Designing a minibinder against ornithine carbamoyltransferase

Target, ornithine carbamoyltransferase: MPITNHQLPKLKVVFLGEGNNVANSWILGAGILGLNLTICAPQGYEPDKKIYQEGKKIAQKTGAKITVSDNPQEAVKNADILYTDVWVSMSDEKKVDLEERRKIFQPYQLNTQLLNKAKPNCKVMHCLPAHRGEEITDEVMDGPNSIVFDQAENRLHLQKALLVQLLE

Starting binder: SERRRRVLRRARNLLRRMLRIQAKRYGDEEFADELDDDESLRRYLRYLSRRRPDVTAAILNVVSDFAVIMLAFGLDDD

Predicted complex (target, then binder):
Amino acid sequence: MPITNHQLPKLKVVFLGEGNNVANSWILGAGILGLNLTICAPQGYEPDKKIYQEGKKIAQKTGAKITVSDNPQEAVKNADILYTDVWVSMSDEKKVDLEERRKIFQPYQLNTQLLNKAKPNCKVMHCLPAHRGEEITDEVMDGPNSIVFDQAENRLHLQKALLVQLLE
Amino acid sequence: SERRRRVLRRARNLLRRMLRIQAKRYGDEEFADELDDDESLRRYLRYLSRRRPDVTAAILNVVSDFAVIMLAFGLDDD
């Protein structure tokens, strides 16, 4: 019997950066929807362990493959989607050594070199606002693979429509 | 449009499933058992947004990102 709950094709998604709340949410969503996801983060900056294990349990049921890697050069190969976020959240900016954080995350920057290892039609996503020149370069963010601005426009319309339905 | 309605419906279902998981993780069991309709979903979303606004924002952003992916890859057809 074919799977009838309309799963997305087995897209390969790579999240580059800290295993933050956005990465944690991606793990759950990818598991539920049957997407292949790699969280590519430096050692010590992995996603929440409990969420990761829950995501893997869900993935067993949907056929998703969810992994963590610290090797961006390998992780991004043949990716359909490259997703990134700020290296330091606003809530953490005063709690961390920003220069040390930048050194740790520099190999995870979504730049042309990494993007060229992905599929030619790879889509680039970022939840905005972006720190251009940190987690993502101007060339990639403004480049032909980027759907960051479409992402932001649709987020506004979708979240508004969703919240109106729920908050009525 | 019908396409956007299908995407919205799938986004809502994704949101509900993610919130149920979070309710269990945070010990909000009374909400986890009640997330079967829009009213209970609204109540928990409002509750979570006040206690964990960064988690709530991340969930909503990711749900909308999956909607973008469905549209971008033509995966909104049933």
């Amino acid at each position: 019997m074919p799977i009838t709950n309309h799963q997305l094709p087995k897209l390969k998604v790579v999240f580059l950066g800290e295993g933050n709340n956005v990465a944690n949410s991606w793990i759950l969503g990818a598991g539920i929807l049957g997407l292949n996801l790699t969280i590519c983060a430096p050692q010590g900056y992995e996603p929440d362990k409990k969420i990761y294990q829950e995501g893997k349990k869900i993935a067993q049921k949907t056929g998703a493959k969810i992994t963590v890697s610290d090797n961006p050069q390998e992780a991004v190969k043949n990716a359909d989607i490259l997703y990134t976020d700020v290296w330091v959240s606003m809530s953490d900016e005063k709690k961390v050594d920003l220069e040390e954080r930048r050194k740790i995350f520099q190999p995870y920057q979504l730049n042309t070199q990494l993007l060229n290892k992905a599929k030619p039609n790879c889509k680039v996503m970022h939840c905005l606002p972006a720190h251009r020149g940190e987690e993502i370069t101007d060339e990639v963010m403004d480049g032909p693979n980027s759907i960051v601005f479409d992402q932001a426009e649709n987020r506004l319309h979708l979240q508004k429509a969703l919240l109106v339905q729920l908050l009525e | 449009s019908e396409r956007r309605r299908r995407v919205l419906r799938r986004a809502r279902n994704l949101l509900r499933r993610m919130l149920r998981i979070q309710a269990k993780r945070y010990g909000d069991e009374e909400f986890a058992d009640e997330l079967d309709d829009d009213e209970s979903l609204r109540r928990y979303l409002r509750y979570l947004s006040r206690r964990r606004p960064d988690v709530t924002a991340a969930i909503l952003n990711v749900v909308s990102d999956f909607a973008v992916i469905m549209l971008a890859f033509g995966l909104d057809d049933d």

All structures and binding effects described here are predicted by computation, not measured in a laboratory.

1. What does I21V+D38E, in binder helices 1 and 3, do? Prediction: The mutant is level with the starting design, our first baseline, which stays. V21 keeps the contact with target L28 and adds I58, while E38 lies against target L166 as aspartate did. Both conservative substitutions seem tolerated.

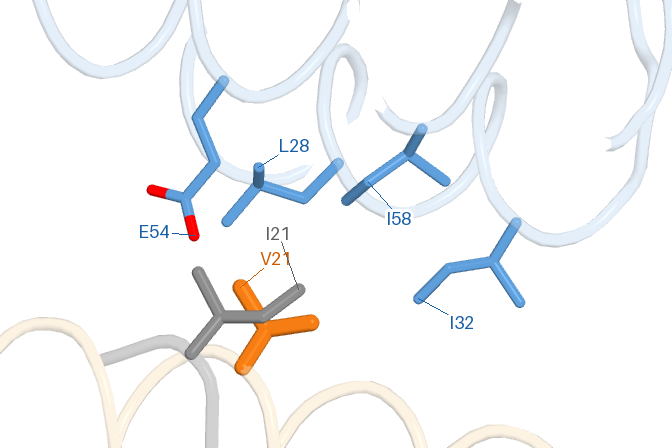
I21V near target L28 and I58, with the old side chain gray, the new one orange and target residues blue. Here and below, any dashes link polar atoms that lie close in one sampled model; the description keeps to bonds found in a majority of the models.

2. How does I59M+I69W+F73I in helix 4 fare? Prediction: It is inferior by the score. W69 gains target L11 and L35 but loses W26. I73 gives up target I81 and K123 and only grazes L11, and position 59 remains peripheral. Either hydrophobic replacement may fit this patch less well.

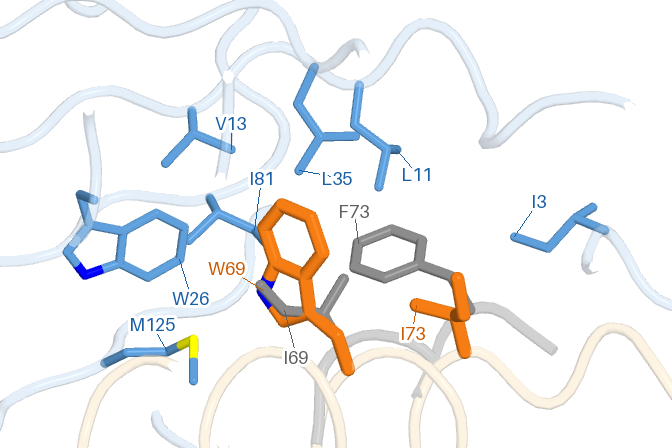
I69W+F73I among target L11, W26, L35, I81 and M125.

3. What follows from R42V+D54T+D65P, in helices 3 and 4? Prediction: The score hardly moves, and the baseline stays. V42 loses target L167, T54 the hydrogen bond to N21, and P65 those to Y83 and Q151. The binder shifts, and salt bridges from its R3 and R4 to target D150 and E153 may compensate.

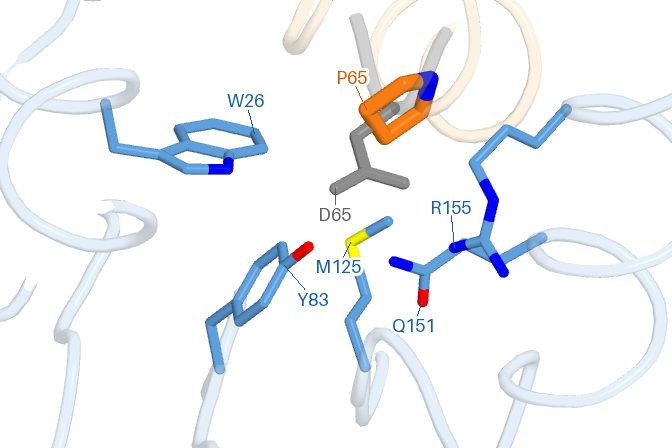
D65P beside target W26, Y83 and Q151.

4. What about M18K+R25W in helix 1, plus D77G in the tail? Prediction: The score rates this mutant inferior. K18 hydrogen-bonds to target S25 but leaves hydrophobic L28. W25 lies against target D48 without arginine's salt bridge, and G77 has no lasting contact. Either helix 1 substitution could be responsible.

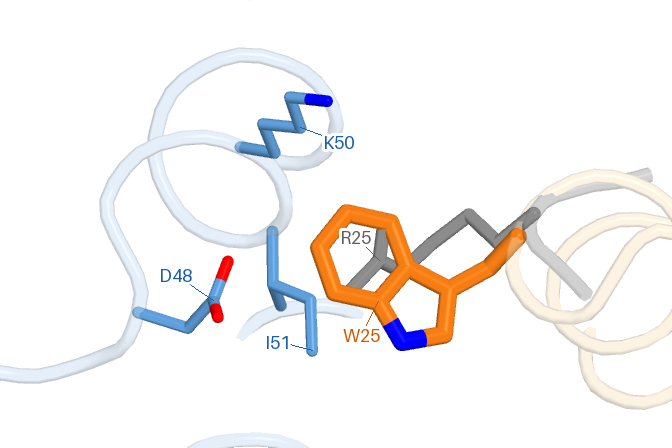
R25W beside target D48, K50 and I51.

5. How does R17H+L45F, in helices 1 and 3, compare? Prediction: By the score, it is inferior to the baseline. H17 still meets target I32, and the larger F45 now rests on target L163 and L166. However, binder D38, R42 and F66 lose target L166, L167 and W26 respectively, so the added bulk may disturb packing elsewhere.

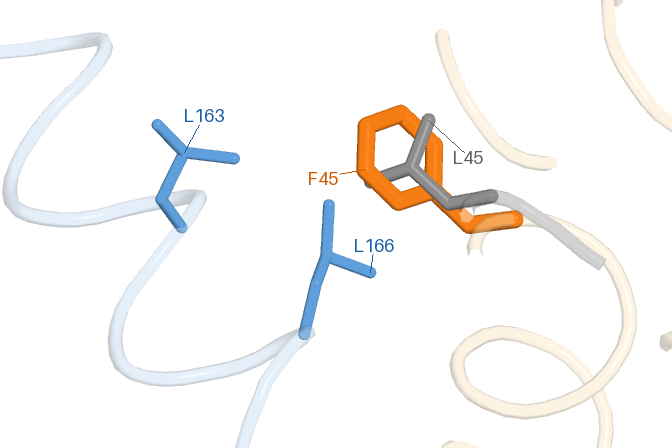
L45F beside target L163 and L166.

6. What happens with L14Y in helix 1 and L71I+F73R in helix 4? Prediction: The mutant is far inferior by the score. Y14 retains target I32 and L33, and position 71 stays out of contact. R73 trades packing against target I81 and K123 for a salt bridge to D80. Polar groups may suit these hydrophobic sites poorly.

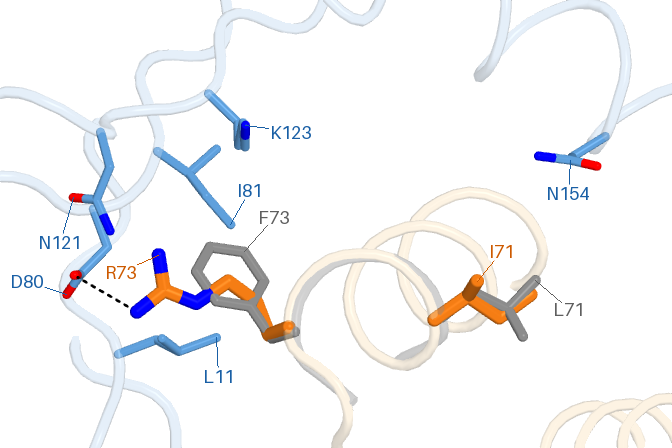
F73R+L71I with target L11, D80, I81 and K123.

7. Where does S64E+F73I+L75I, in helix 4 and the tail, land? Prediction: It scores as inferior. E64 forms a salt bridge with target R155 and a hydrogen bond to Q159, but binder L60 and N61 lose their bonds to Q159, suggesting competition. I73 drops target L11 and I81, and I75 drops target L8.

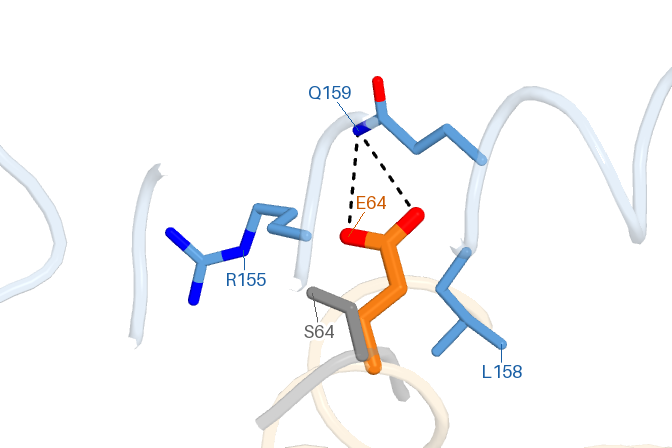
S64E beside target R155, L158 and Q159.

8. What is the effect of R25S+D54G+L60D, in helices 1 and 4? Prediction: The result is inferior by the score. S25 cannot form the salt bridge to target D48, G54 loses the hydrogen bond to target N21, and D60 disengages from target Q159. Polar links vanish at separate sites, so the cost cannot be assigned to one.

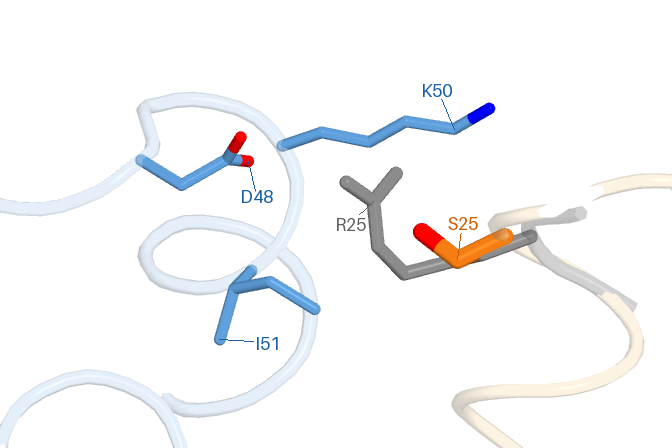
R25S near target D48, K50 and I51.

9. How does L14Y+R46Y, in helices 1 and 3, perform? Prediction: The score marks it far inferior. Y14 holds target L33 but loses I32, while Y46 gives up only a glancing contact with target L167. Both mutants containing L14Y have fallen steeply, which points to tyrosine fitting poorly here.

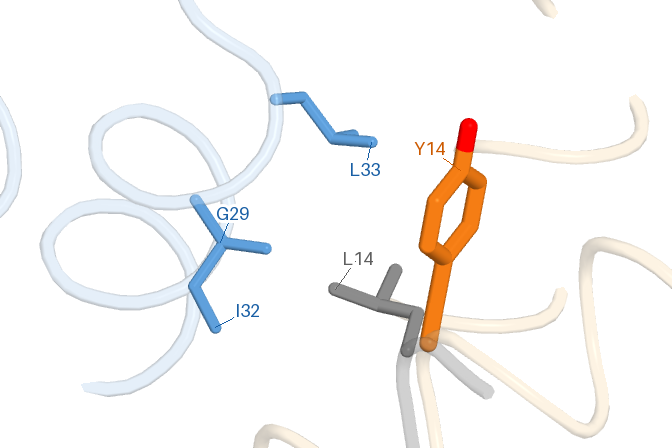
L14Y beside target G29, I32 and L33.

10. What comes of L15I+A72R, in helices 1 and 4? Prediction: Superior by the score, this mutant becomes the baseline. I15 keeps the contact with target L162. Where alanine had no steady partner, R72 reaches target I147 and forms a salt bridge with D150, despite the like charge of nearby K123. That reach may help, though neither substitution is tested alone.

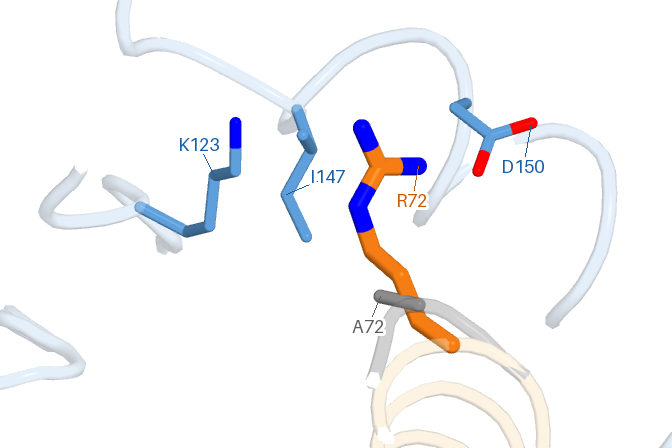
A72R among target K123, I147 and D150.

11. What does R25N+R72V+L75V, in helix 1, helix 4 and the tail, change? Prediction: The score is about even, so the baseline stays. N25 and V72 lose the salt bridges to target D48 and D150, suggesting neither is essential. V75 exchanges packing on target L11 for a backbone hydrogen bond with Q7. New contacts from binder Q22 and M70 to target L28 and L33 may offset the losses.

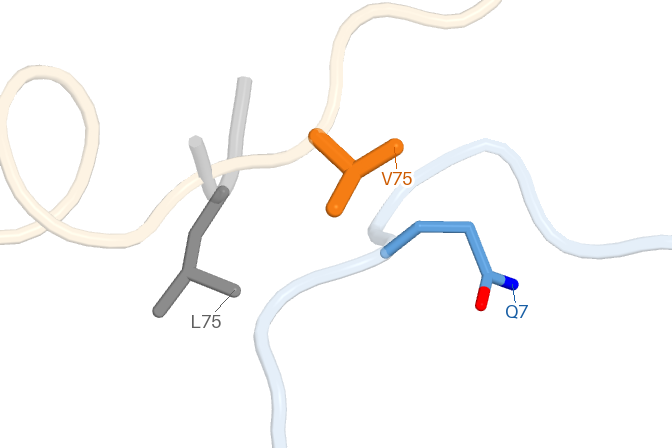
L75V near target Q7, with the old binder laid onto the new pose.

12. How does A11L+M18L+F66W, in helices 1 and 4, turn out? Prediction: This combination is inferior by the score. Binder L11 meets target L162 as alanine did, and L18 loses target S25. W66 gains target S25 but loses A30 and L35, perhaps because its larger ring cannot settle as closely against the helix bearing target G29.

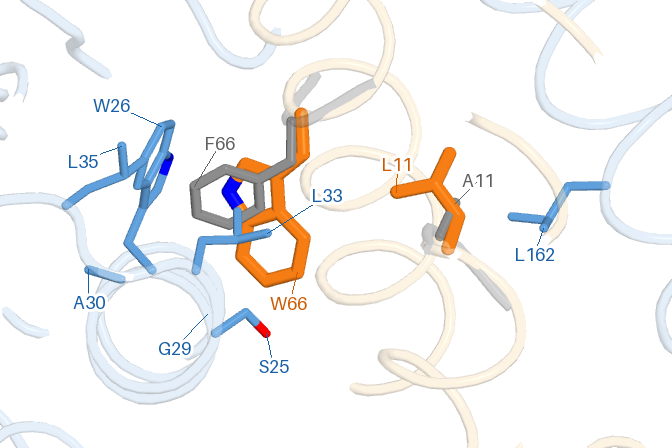
F66W+A11L with target S25, W26, G29, L33 and L162.

13. What of L41R+R42L in helix 3, with F73Y in helix 4? Prediction: The score is essentially unchanged, and the baseline stays. R41 only brushes target L166, and L42 loses the hydrogen bond to that residue's backbone, though binder D38 regains contact there. Y73 still covers target L11 and I81, suggesting that either aromatic ring serves.

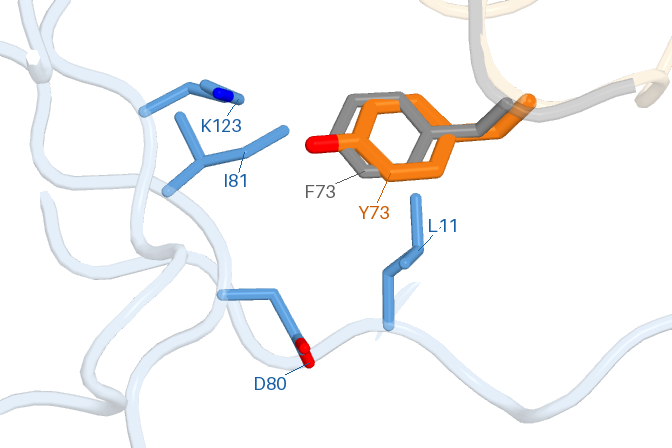
F73Y beside target L11, I81 and K123.

14. What results from L14F+L60A, in helices 1 and 4? Prediction: By the score, the mutant is far inferior. A60 preserves the backbone hydrogen bond to target Q159. F14 meets target G29 and I32 but leaves L33, and binder F66 loses target L35. Phenylalanine lacks tyrosine's hydroxyl, so ring bulk is the likelier shared problem at position 14.

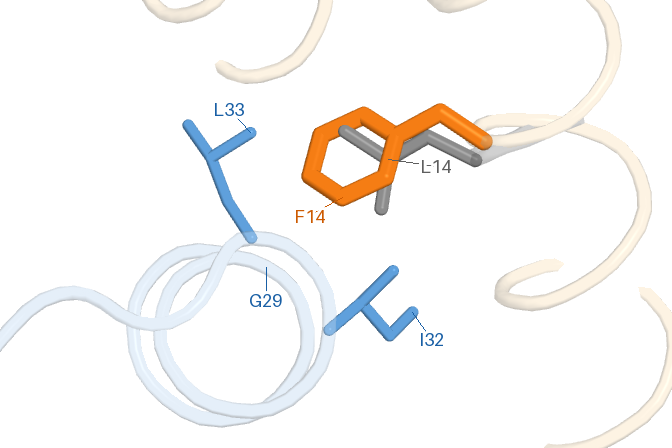
L14F beside target G29, I32 and L33.

15. How does D54G+S64A+F66I in helix 4 compare? Prediction: The score finds it superior, and it becomes the baseline. Position 54 only skims target N21 before and after. A64 sits against target R155 and Q159 without serine's hydrogen bond. I66 keeps target W26 and G29 but releases A30, L33 and L35. Smaller side chains may seat the helix more comfortably, but the contacts alone do not explain the gain.

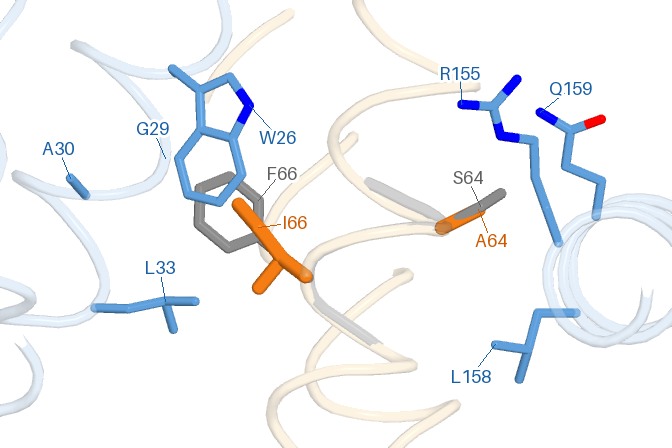
F66I+S64A with target W26, G29, R155 and Q159.

16. What does R17I+I21R+G54Q, in helices 1 and 4, bring? Prediction: It comes out inferior by the score. I17 stays on target I32, and Q54 adds a hydrogen bond to target S91. R21 forms a salt bridge with target E54 but abandons L28. The new polar links may not repay that lost hydrophobic packing.

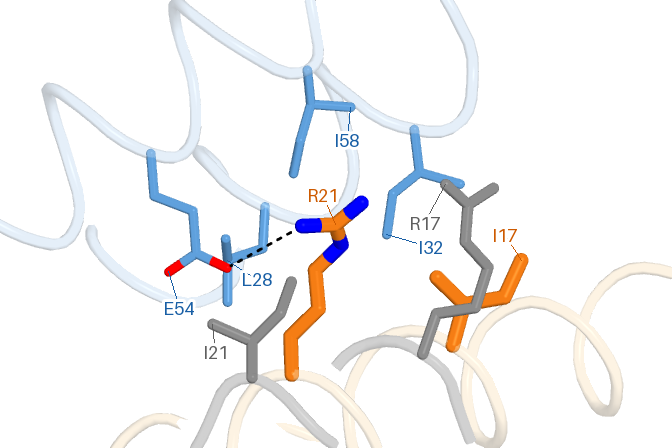
I21R+R17I near target L28, I32, E54 and I58.

17. How does R42N+V62Q+I69L, in helices 3 and 4, fare? Prediction: The mutant scores as far inferior. N42 keeps the hydrogen bond to the backbone of target L166 but loses L167. Q62 hydrogen-bonds to target W26 and leaves V22, while L69 loses W26. Binder L60 also loses its bond to target Q159. Disturbed hydrophobic packing around target W26 is a plausible cause.

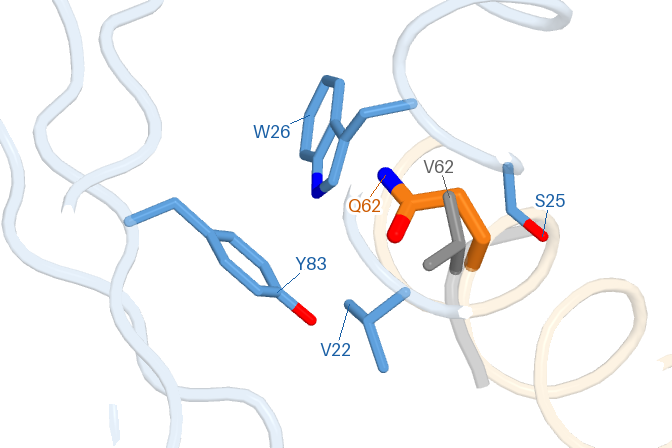
V62Q beside target V22, S25 and W26.

The best design is mutant 15, carrying L15I+D54G+S64A+F66I+A72R. It is far superior to the start by the score, and its interface is predicted with confidence.

Final binder: SERRRRVLRRARNLIRRMLRIQAKRYGDEEFADELDDDESLRRYLRYLSRRRPGVTAAILNVVADIAVIMLRFGLDDD

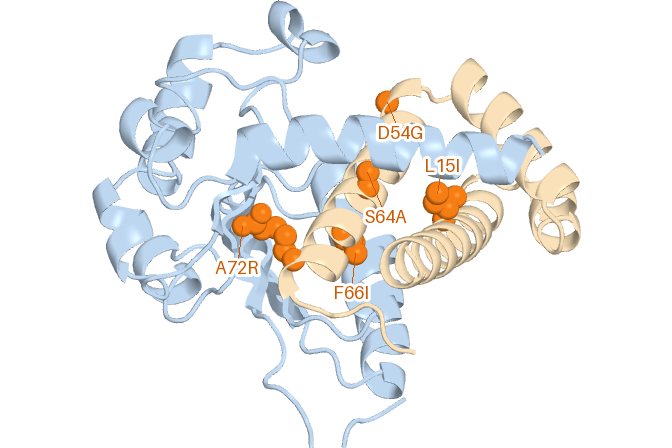
The final complex, with the target pale blue, the binder pale orange and side chains that differ from the start as orange spheres.

What does this target want from a binder? The predictions favor closely fitting hydrophobic side chains on helices 1 and 4, though every substitution was judged in combination. In helix 1, they favor leucine at 14 against target I32 and L33, methionine at 18 and isoleucine or valine at 21 against target L28, and an aliphatic residue at 15 against target L162. In helix 4, they favor V62, I66 and I69 around target W26, a small residue at 64, and an aromatic ring at 73 over target L11 and I81.

Among polar contacts, the best model keeps hydrogen bonds from binder N61 and the L60 backbone to target Q159. Binder R25, R42, D65 and R72 also meet the target, but each can be replaced at no net predicted cost in some combination.

The predictions argue most consistently against aromatic rings at binder position 14. They also caution against tryptophan at 66, replacing I69, losing the ring at 73, and giving up hydrophobic packing at 18, 21, 62 or 73 for a new polar link.